# Mutating a nanobody against a Rhodococcus ASCH domain protein

The target is an ASCH domain-containing protein from Rhodococcus.

Target sequence: MIIEVTEKIVRVRESDDLKRLHAEFSAVPPSAVAANVLVTSGLASAVEGDHILVSASALRELAGQSATTQDWSDSYQKMIDYAAGKGWYNPAADTIRVHIEVATTHHSE

Starting nanobody, numbered sequentially rather than by an antibody scheme: QVQLQESGGGLVQTGGSLRLSCKASGRDLGEYRIAWSRQAPGKQREFVASIPWSSGSIYYSGSVKGRFTVSRDNAKETVYLQMNDLKPEDSAVYYCAAGRYSSDRGIPELTFYWGRGTQVTVSS

Structure prediction before any mutation:
Amino acid sequence: MIIEVTEKIVRVRESDDLKRLHAEFSAVPPSAVAANVLVTSGLASAVEGDHILVSASALRELAGQSATTQDWSDSYQKMIDYAAGKGWYNPAADTIRVHIEVATTHHSE
Amino acid sequence: QVQLQESGGGLVQTGGSLRLSCKASGRDLGEYRIAWSRQAPGKQREFVASIPWSSGSIYYSGSVKGRFTVSRDNAKETVYLQMNDLKPEDSAVYYCAAGRYSSDRGIPELTFYWGRGTQVTVSS
Repeated sequence: MIIEVTEKIVRVRESDDLKRLHAEFSAVPPSAVAANVLVTSGLASAVEGDHILVSASALRELAGQSATTQDWSDSYQKMIDYAAGKGWYNPAADTIRVHIEVATTHHSE
Repeated sequence: QVQLQESGGGLVQTGGSLRLSCKASGRDLGEYRIAWSRQAPGKQREFVASIPWSSGSIYYSGSVKGRFTVSRDNAKETVYLQMNDLKPEDSAVYYCAAGRYSSDRGIPELTFYWGRGTQVTVSS
């Protein structure tokens, strides 16, 4: 699952791949405009250096719209449980600590 | 396409109140979520609150919950941010944004449109 953030759009790609989760920006550190797009979407509460703090409920709502896997919601919960085991899930805030990567190419075609 | 204009910023004393307005104009506003964010000098932009134009959940950041209230007047095409019990740490430029929910070839996305921002300054 990939959270794609641009200076205008937040979108979720590969919603059925629940074995990985990262965010992609055009640059690292993210531009102020791209960080603002993400935060204002409510999908993440903060951008913190090389990671973002993603709302687990907001991500479930957005990613679930394109999910095709049977029992996707249960598999999503297993992904959250895995993140909790790594110490990346904050149950009090309902947030997942998600690593930032540079997008390899903008698709303009 | 939606256009946004913020107003209502200004100077206020600690413990005071302000109400910000975000006038939205355009087609199909019911497909949008309106969000408030803010940015203080030298700090990262932070989420404040969001409200859907139609039915749906209202969200607040933990830093403003209980002090700020977001509301809308659909007849006036306006979203409000009522800010009470203001503190110096609330001083920032406040931005209104509209996120349109859509699906691009089965990929869910939010496309954002931005206002210019309005300055709020809280004096001690």

All structures and binding outcomes here are computed predictions, not laboratory measurements.

## F112S

Is F112S positive, negative or null for affinity?

Prediction: Negative, most likely. The binder's third complementarity-determining region, CDR3, trades an aromatic ring for a small polar group. Neither version is placed reliably on the target, so lost hydrophobic contact is only a possible cause. The starting sequence remains the working design.

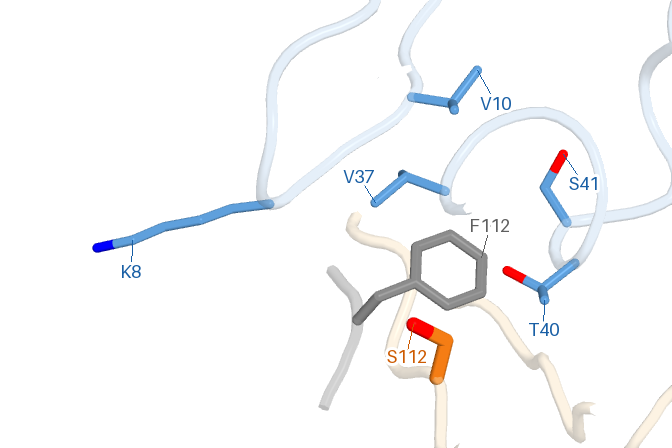
F112S, with the old side chain gray, the new one orange, and target Lys8, Val10, Val37, Thr40 and Ser41 blue. Dashes in these pictures mark polar contacts in a single prediction; the text counts only contacts that most of the models share.

## A97T

Does A97T make this binder stickier to the target?

Prediction: No, less sticky. Threonine puts a branched side chain at the base of CDR3. It may need more room than alanine, though there is no dependable pose to confirm this.

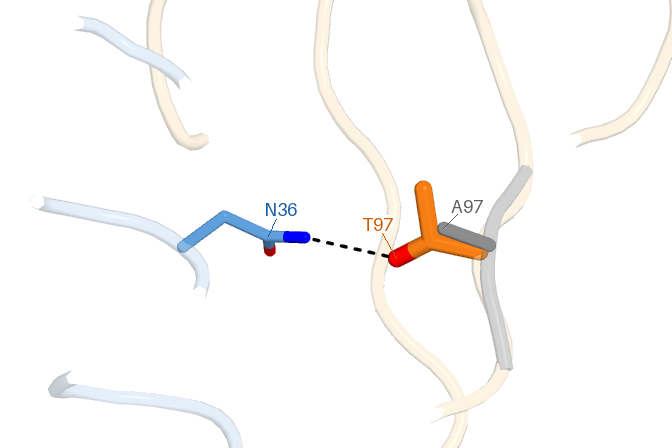
A97T near target Asn36, with the old binder overlaid on the new pose.

## L110H

Does the L110H variant bind less well than the working design?

Prediction: Yes, less well. A polar ring replaces an aliphatic side chain in CDR3. The position may prefer the latter, but the binder's placement is uncertain in both designs.

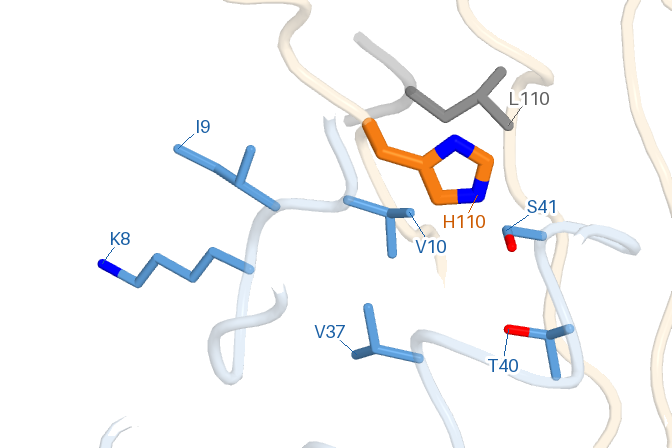
L110H with target Lys8, Ile9, Val10, Val37, Thr40 and Ser41.

## F112D

How would you rate F112D for affinity: positive, negative or null?

Prediction: Probably negative. No trustworthy pose emerges. Still, aspartate and serine are both small and polar, which suggests that this CDR3 position benefits from hydrophobic bulk.

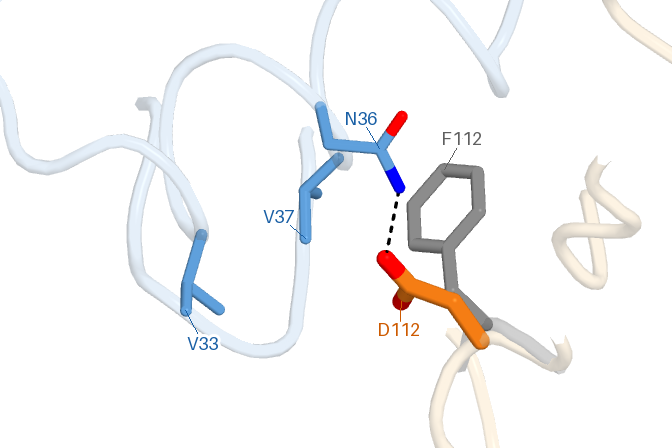
F112D with target Val33, Asn36 and Val37, the old binder overlaid on the new pose.

## D104N

Is the binder stickier with D104N?

Prediction: No, about equally sticky. Asparagine keeps the shape of this CDR3 residue while removing its charge, and it only grazes target Arg11. The mutation is not kept.

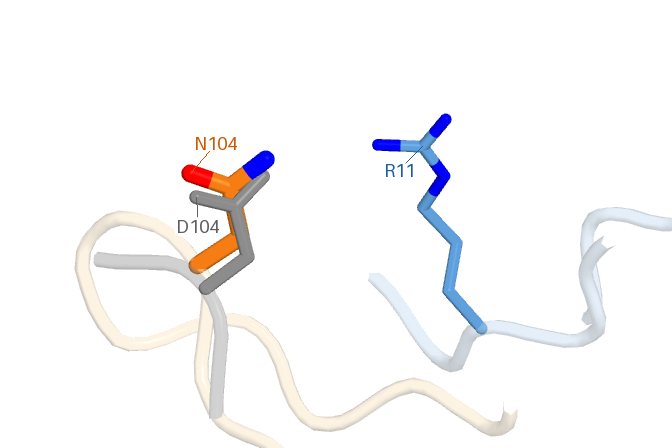
D104N beside target Arg11.

## A35S+F112E

Does A35S+F112E bind less well than the working design?

Prediction: Yes, less well. CDR1 gains a hydroxyl and CDR3 exchanges its phenylalanine for an acid, with the pose still unresolved. This fits the other polar replacements of Phe112, but A35S could share the blame.

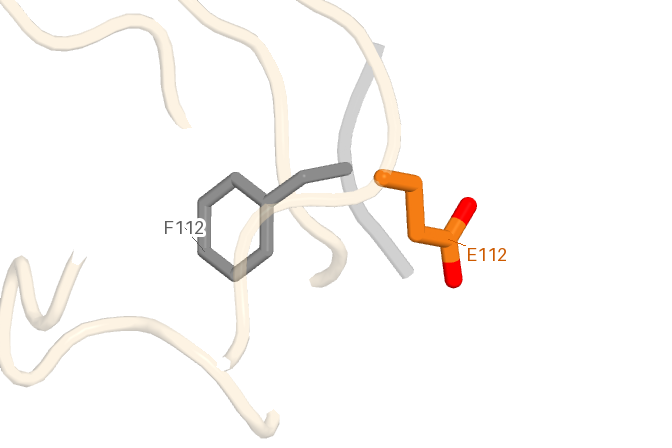
F112E, with the old binder overlaid on the new pose and no target residue near enough to draw.

## T111E

Would you call T111E positive, negative or null for affinity?

Prediction: Negative, most likely. A longer, charged side chain replaces threonine in CDR3. There are no reliable contacts to explain the loss, and the working design is still the starting sequence.

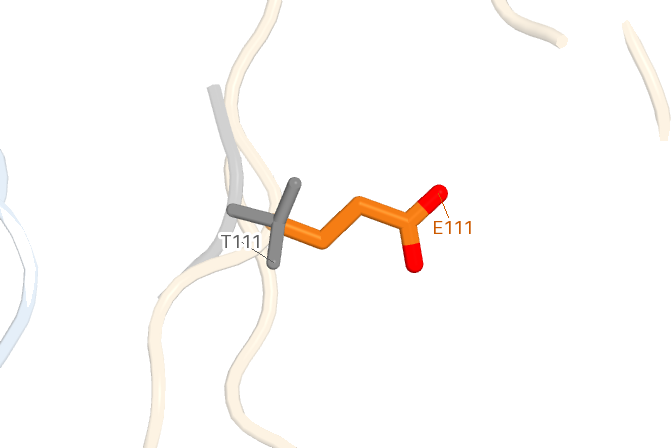
T111E, with the old binder superimposed on the new pose and no target residue within drawing range.

## L110I

Does L110I make the binder stickier?

Prediction: Yes, stickier. The binder now has a credible pose, in which Ile110 of CDR3 forms a backbone-to-backbone hydrogen bond with Val10, on a target strand, and rests against Leu62, on a target helix. Isoleucine is leucine's size but branches at the beta carbon, next to the backbone. Such residues favor an extended chain, which may help CDR3 pair with the strand. L110I enters the working design.

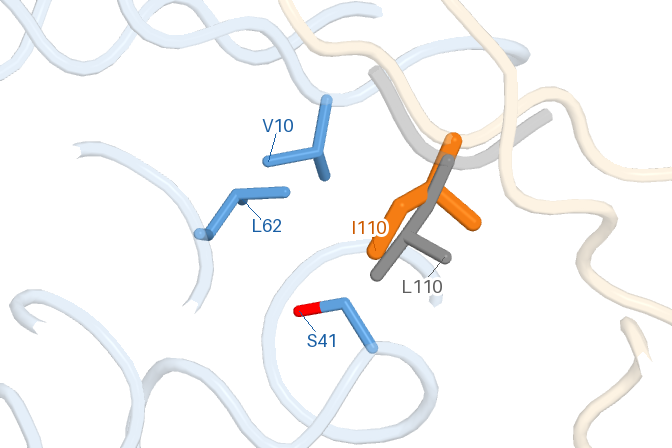
L110I with target Val10, Ser41 and Leu62.

## Y101L

Does the Y101L variant hold the target less well than the working design?

Prediction: Yes, less well. Tyr101 in CDR3 lies against target Leu62, and with leucine in its place the pose becomes uncertain again. The broad ring probably supplies packing that the smaller side chain cannot, so tyrosine stays.

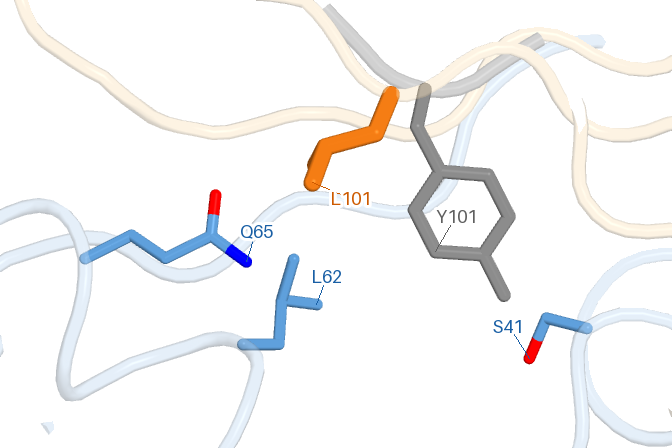
Y101L with target Ser41, Leu62 and Gln65.

## I110Y

Is I110Y positive, negative or null for affinity?

Prediction: Strongly negative, most likely. The well-defined pose disappears, along with any clear sign of the contacts Ile110 makes with target Val10 and Leu62. As with histidine, a ring seems to suit this spot between strand and helix poorly.

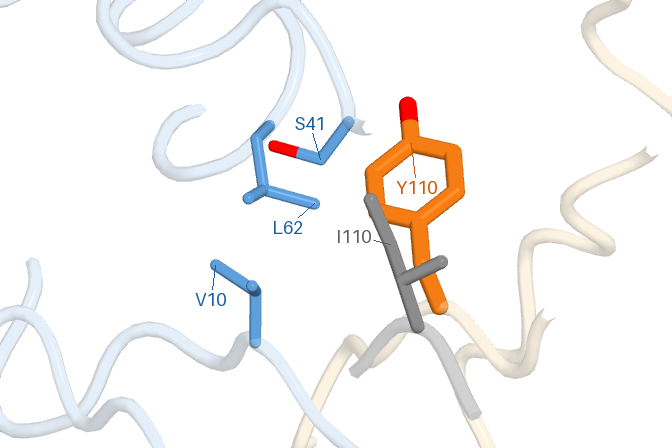
I110Y with target Val10, Ser41 and Leu62.

## P108V

Does P108V make this binder stickier to the target?

Prediction: Yes, much stickier. Pro108 in CDR3 already bonds to the backbone of target Val12 and touches Leu62 and Ser66. Valine keeps the bond and the Leu62 contact, and packs against Val12 in place of Ser66. Nearby, binder Gly106 gains backbone hydrogen bonds with target Glu14 and Ser15, and binder Arg105 meets target Thr68. The gain comes despite binder Asp104 losing a salt bridge to target Arg11, and binder Ile107 leaving target Arg13.

Proline restricts the backbone and has no amide hydrogen to donate, so valine plausibly lets the loop follow the target strand more closely. P108V joins L110I in the working design.

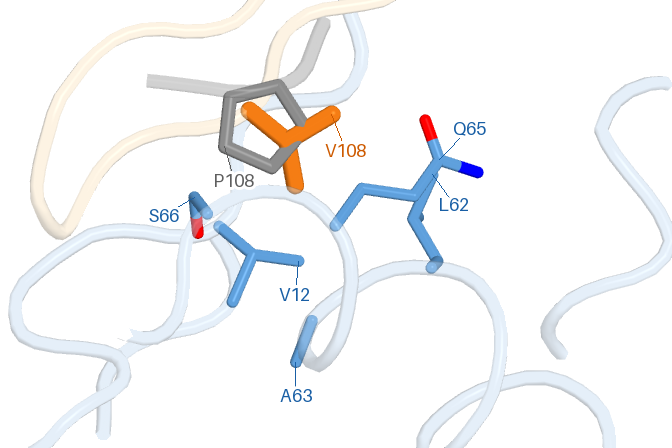
P108V with target Val12, Leu62, Ala63, Gln65 and Ser66.

## G99L+R105P

Does G99L+R105P bind less well than the working design?

Prediction: No, it binds better. Neither new CDR3 residue makes much contact. Leu99 brushes target Thr40 and Ser41, where glycine has no steady partner, and Pro105 skims target Ser66 and Thr68, where arginine packs against Thr68. Elsewhere, binder Ser103 gains a hydrogen bond to the target's Gln65 backbone, and binder Ile107 returns to target Arg13. Binder Phe112 picks up target Lys8 as its neighbor Thr111 releases target Lys8 and Ile9.

Removing glycine and adding proline both limit flexibility, so the benefit may lie in loop shape, though neither mutation can be credited alone. Both are carried forward.

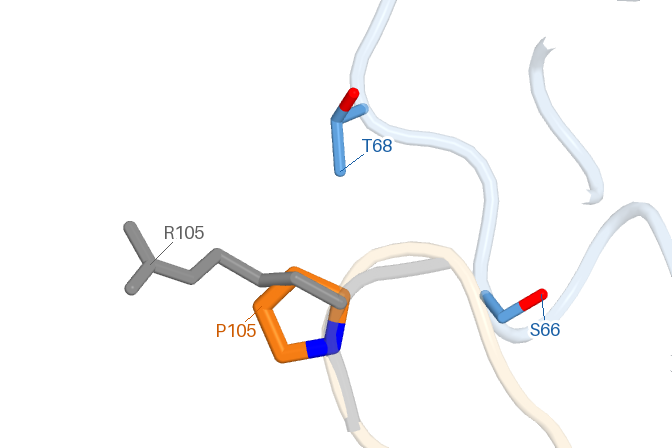
R105P with target Ser66 and Thr68.

## G106R

How would you rate G106R for affinity: positive, negative or null?

Prediction: Null, most likely. Gly106 in CDR3 bonds to the backbones of target Glu14, Ser15 and Ser66, whereas arginine hardly reaches Ser66. Binder Ser103 and Ile107 also lose contacts, while framework Gln44 gains a hydrogen bond to the backbone of target Val47. The contacts do not explain why these losses cost so little. Glycine stays.

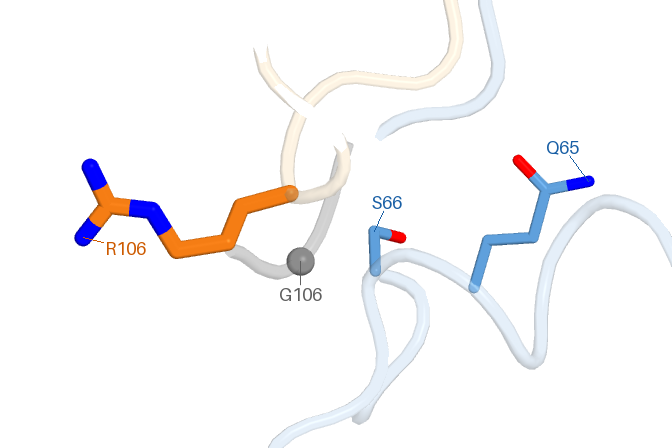
G106R with target Gln65 and Ser66, the old binder overlaid on the new pose.

## I107V+I110T

Is the binder stickier with I107V+I110T?

Prediction: No, far less sticky. The pose shifts, and CDR3 slips along the target strand. Binder residue 107 moves from target Arg11 and Arg13 to Ile9 and Arg11. Binder residue 110 leaves target Val10 and Leu62, bonding to the Lys8 backbone and touching Val37. CDR2 gains contacts with target Ala58 and Glu61, but binder Arg45, Tyr101 and Ser103 lose their partners.

Threonine is beta-branched like isoleucine but smaller and polar, so it may anchor the loop poorly. The shortening at 107 could also contribute.

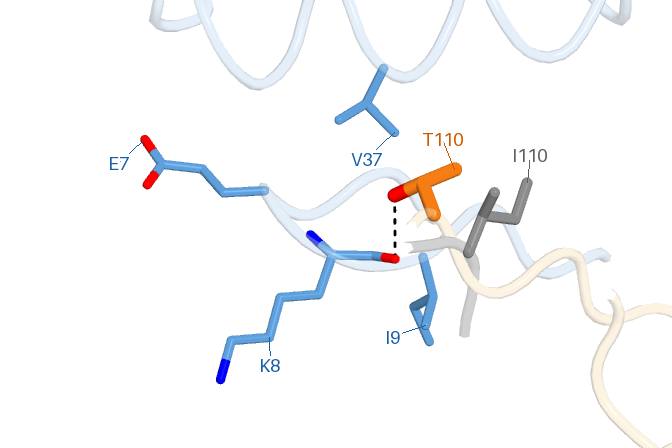
I110T with target Glu7, Lys8, Ile9 and Val37, the old binder overlaid on the new pose.

## A97V

Does the A97V variant bind less well than the working design?

Prediction: Yes, far less well. Alanine and valine both make only glancing contact with target Thr40, but the binder's framework Trp114 loses its packing against target Asn36 and Val37. Taken with A97T, this suggests that a branched side chain crowds the base of CDR3, whether polar or not.

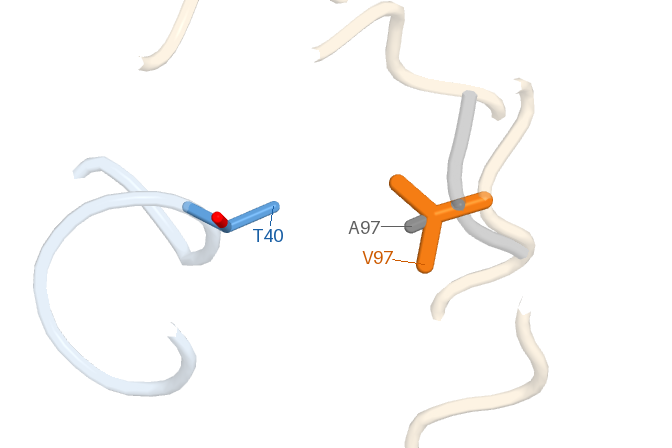
A97V beside target Thr40.

## G106N+F112I

Would you call G106N+F112I positive, negative or null for affinity?

Prediction: Probably null. In CDR3, Asn106 retains glycine's backbone bonds, adds hydrogen bonds to target Ser15 and Asp16, and leans on Asp16. Binder Ile112 keeps the backbone bond to target Lys8 and the packing against Val37, Thr40 and Ser41, but no longer packs against Lys8 or Val10. Binder Leu99 and Thr111 settle against target Ser41 and Lys8, respectively. Gains may offset losses, or both mutations may be neutral. Neither is kept.

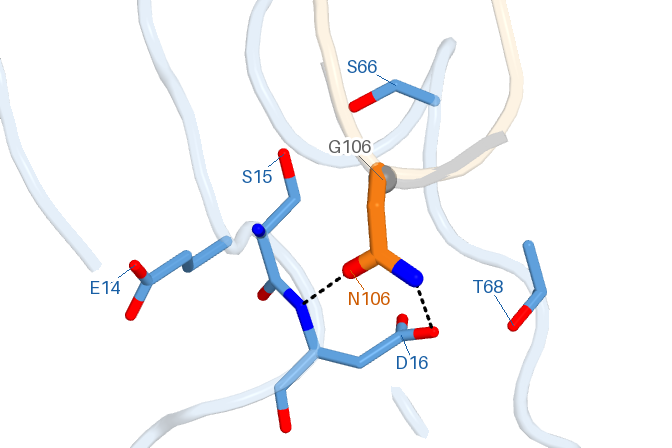
G106N with target Glu14, Ser15, Asp16, Ser66 and Thr68.

## L99I

Does L99I make the binder stickier?

Prediction: No, much less sticky. This CDR3 residue scarcely meets the target either way: leucine grazes Thr40 and Ser41, isoleucine only Thr40. Yet binder Tyr59 loses its hydrogen bond to target Glu61, and binder Phe112 and Trp114 part from target Val10 and Asn36, respectively. New framework contacts with target Ala32, Asn36 and Thr40 do not compensate. Branching beside the backbone may change how the loop sits here, disturbing contacts farther away.

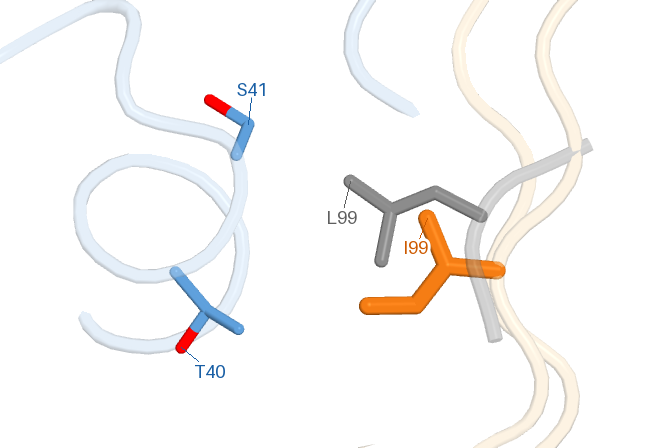
L99I with target Thr40 and Ser41.

## S103A

Does the S103A variant bind less well than the working design?

Prediction: No, about as well. Ser103 in CDR3 hydrogen-bonds to the backbone of target Gln65, and alanine simply rests against that residue. The bond seems to add little, perhaps because water competes for it. The working design keeps serine.

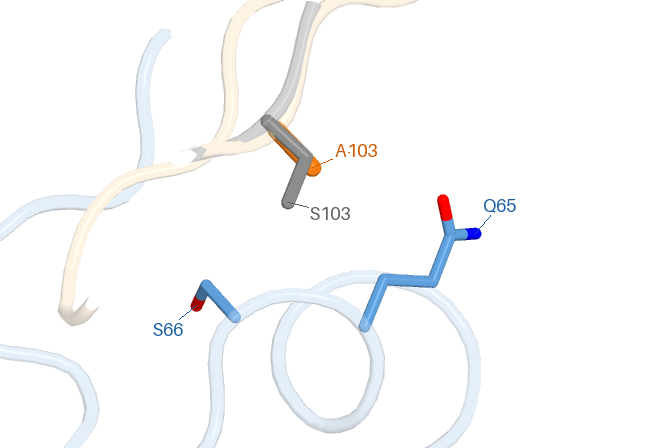
S103A with target Gln65 and Ser66.

## F112W

Is F112W positive, negative or null for affinity?

Prediction: Strongly negative, most likely. Tryptophan preserves this CDR3 position's backbone bond to target Lys8 and its packing against Lys8, Val37, Thr40 and Ser41. It loses target Val10, while framework Phe47 gains target Thr40. Val10 alone is an unlikely explanation, since G106N+F112I loses it without a net cost. The larger ring may fit awkwardly in a way the contacts do not reveal.

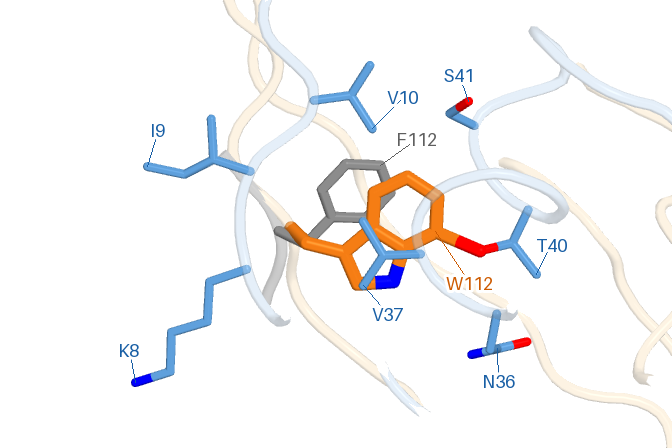
F112W with target Lys8, Ile9, Val10, Asn36, Val37, Thr40 and Ser41.

## What does this target want from a binder?

The best design overall is G99L+R105P+P108V+L110I, which has a confidently modelled interface and is predicted to bind far better than the start.

Final sequence: QVQLQESGGGLVQTGGSLRLSCKASGRDLGEYRIAWSRQAPGKQREFVASIPWSSGSIYYSGSVKGRFTVSRDNAKETVYLQMNDLKPEDSAVYYCAALRYSSDPGIVEITFYWGRGTQVTVSS

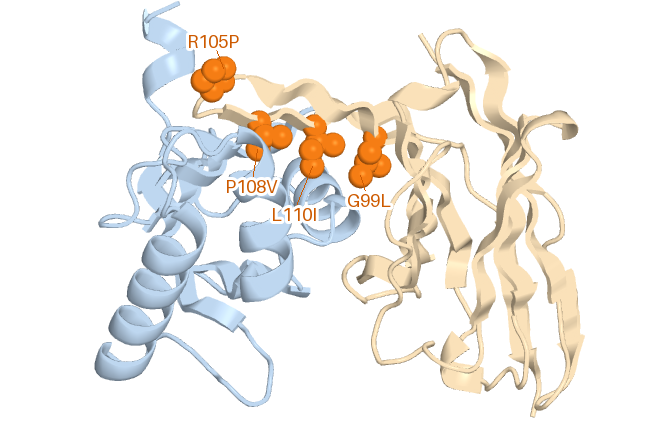
The whole final complex, with the target pale blue, the binder pale orange and the mutated side chains as orange spheres.

The predictions favor a CDR3 that runs alongside the target's strand, with binder Val108, Ile110 and Phe112 bonded through their backbones to target Val12, Val10 and Lys8, respectively. Hydrophobic, beta-branched side chains do best at 108 and 110, where they join the ring of binder Tyr101 around target Leu62. Position 112 suits a hydrophobe of about phenylalanine's size, facing target Val37, Thr40 and Ser41.

Around this core, binder Ile107 and Glu109 meet target Arg11, the latter through a salt bridge, and binder Tyr59 bonds to target Glu61. Framework Arg45, Phe47 and Trp114 cover the target's Asn36 to Gly42 stretch. None of these supporting residues is mutated alone, so their importance is uncertain.

Leu99 and Pro105 are favored as a pair, while binder positions 103, 104 and 106 tolerate the changes tried. The predictions argue against beta-branching at 97 or 99, leucine at 101, proline at 108, rings at 110, and serine, acids or tryptophan at 112.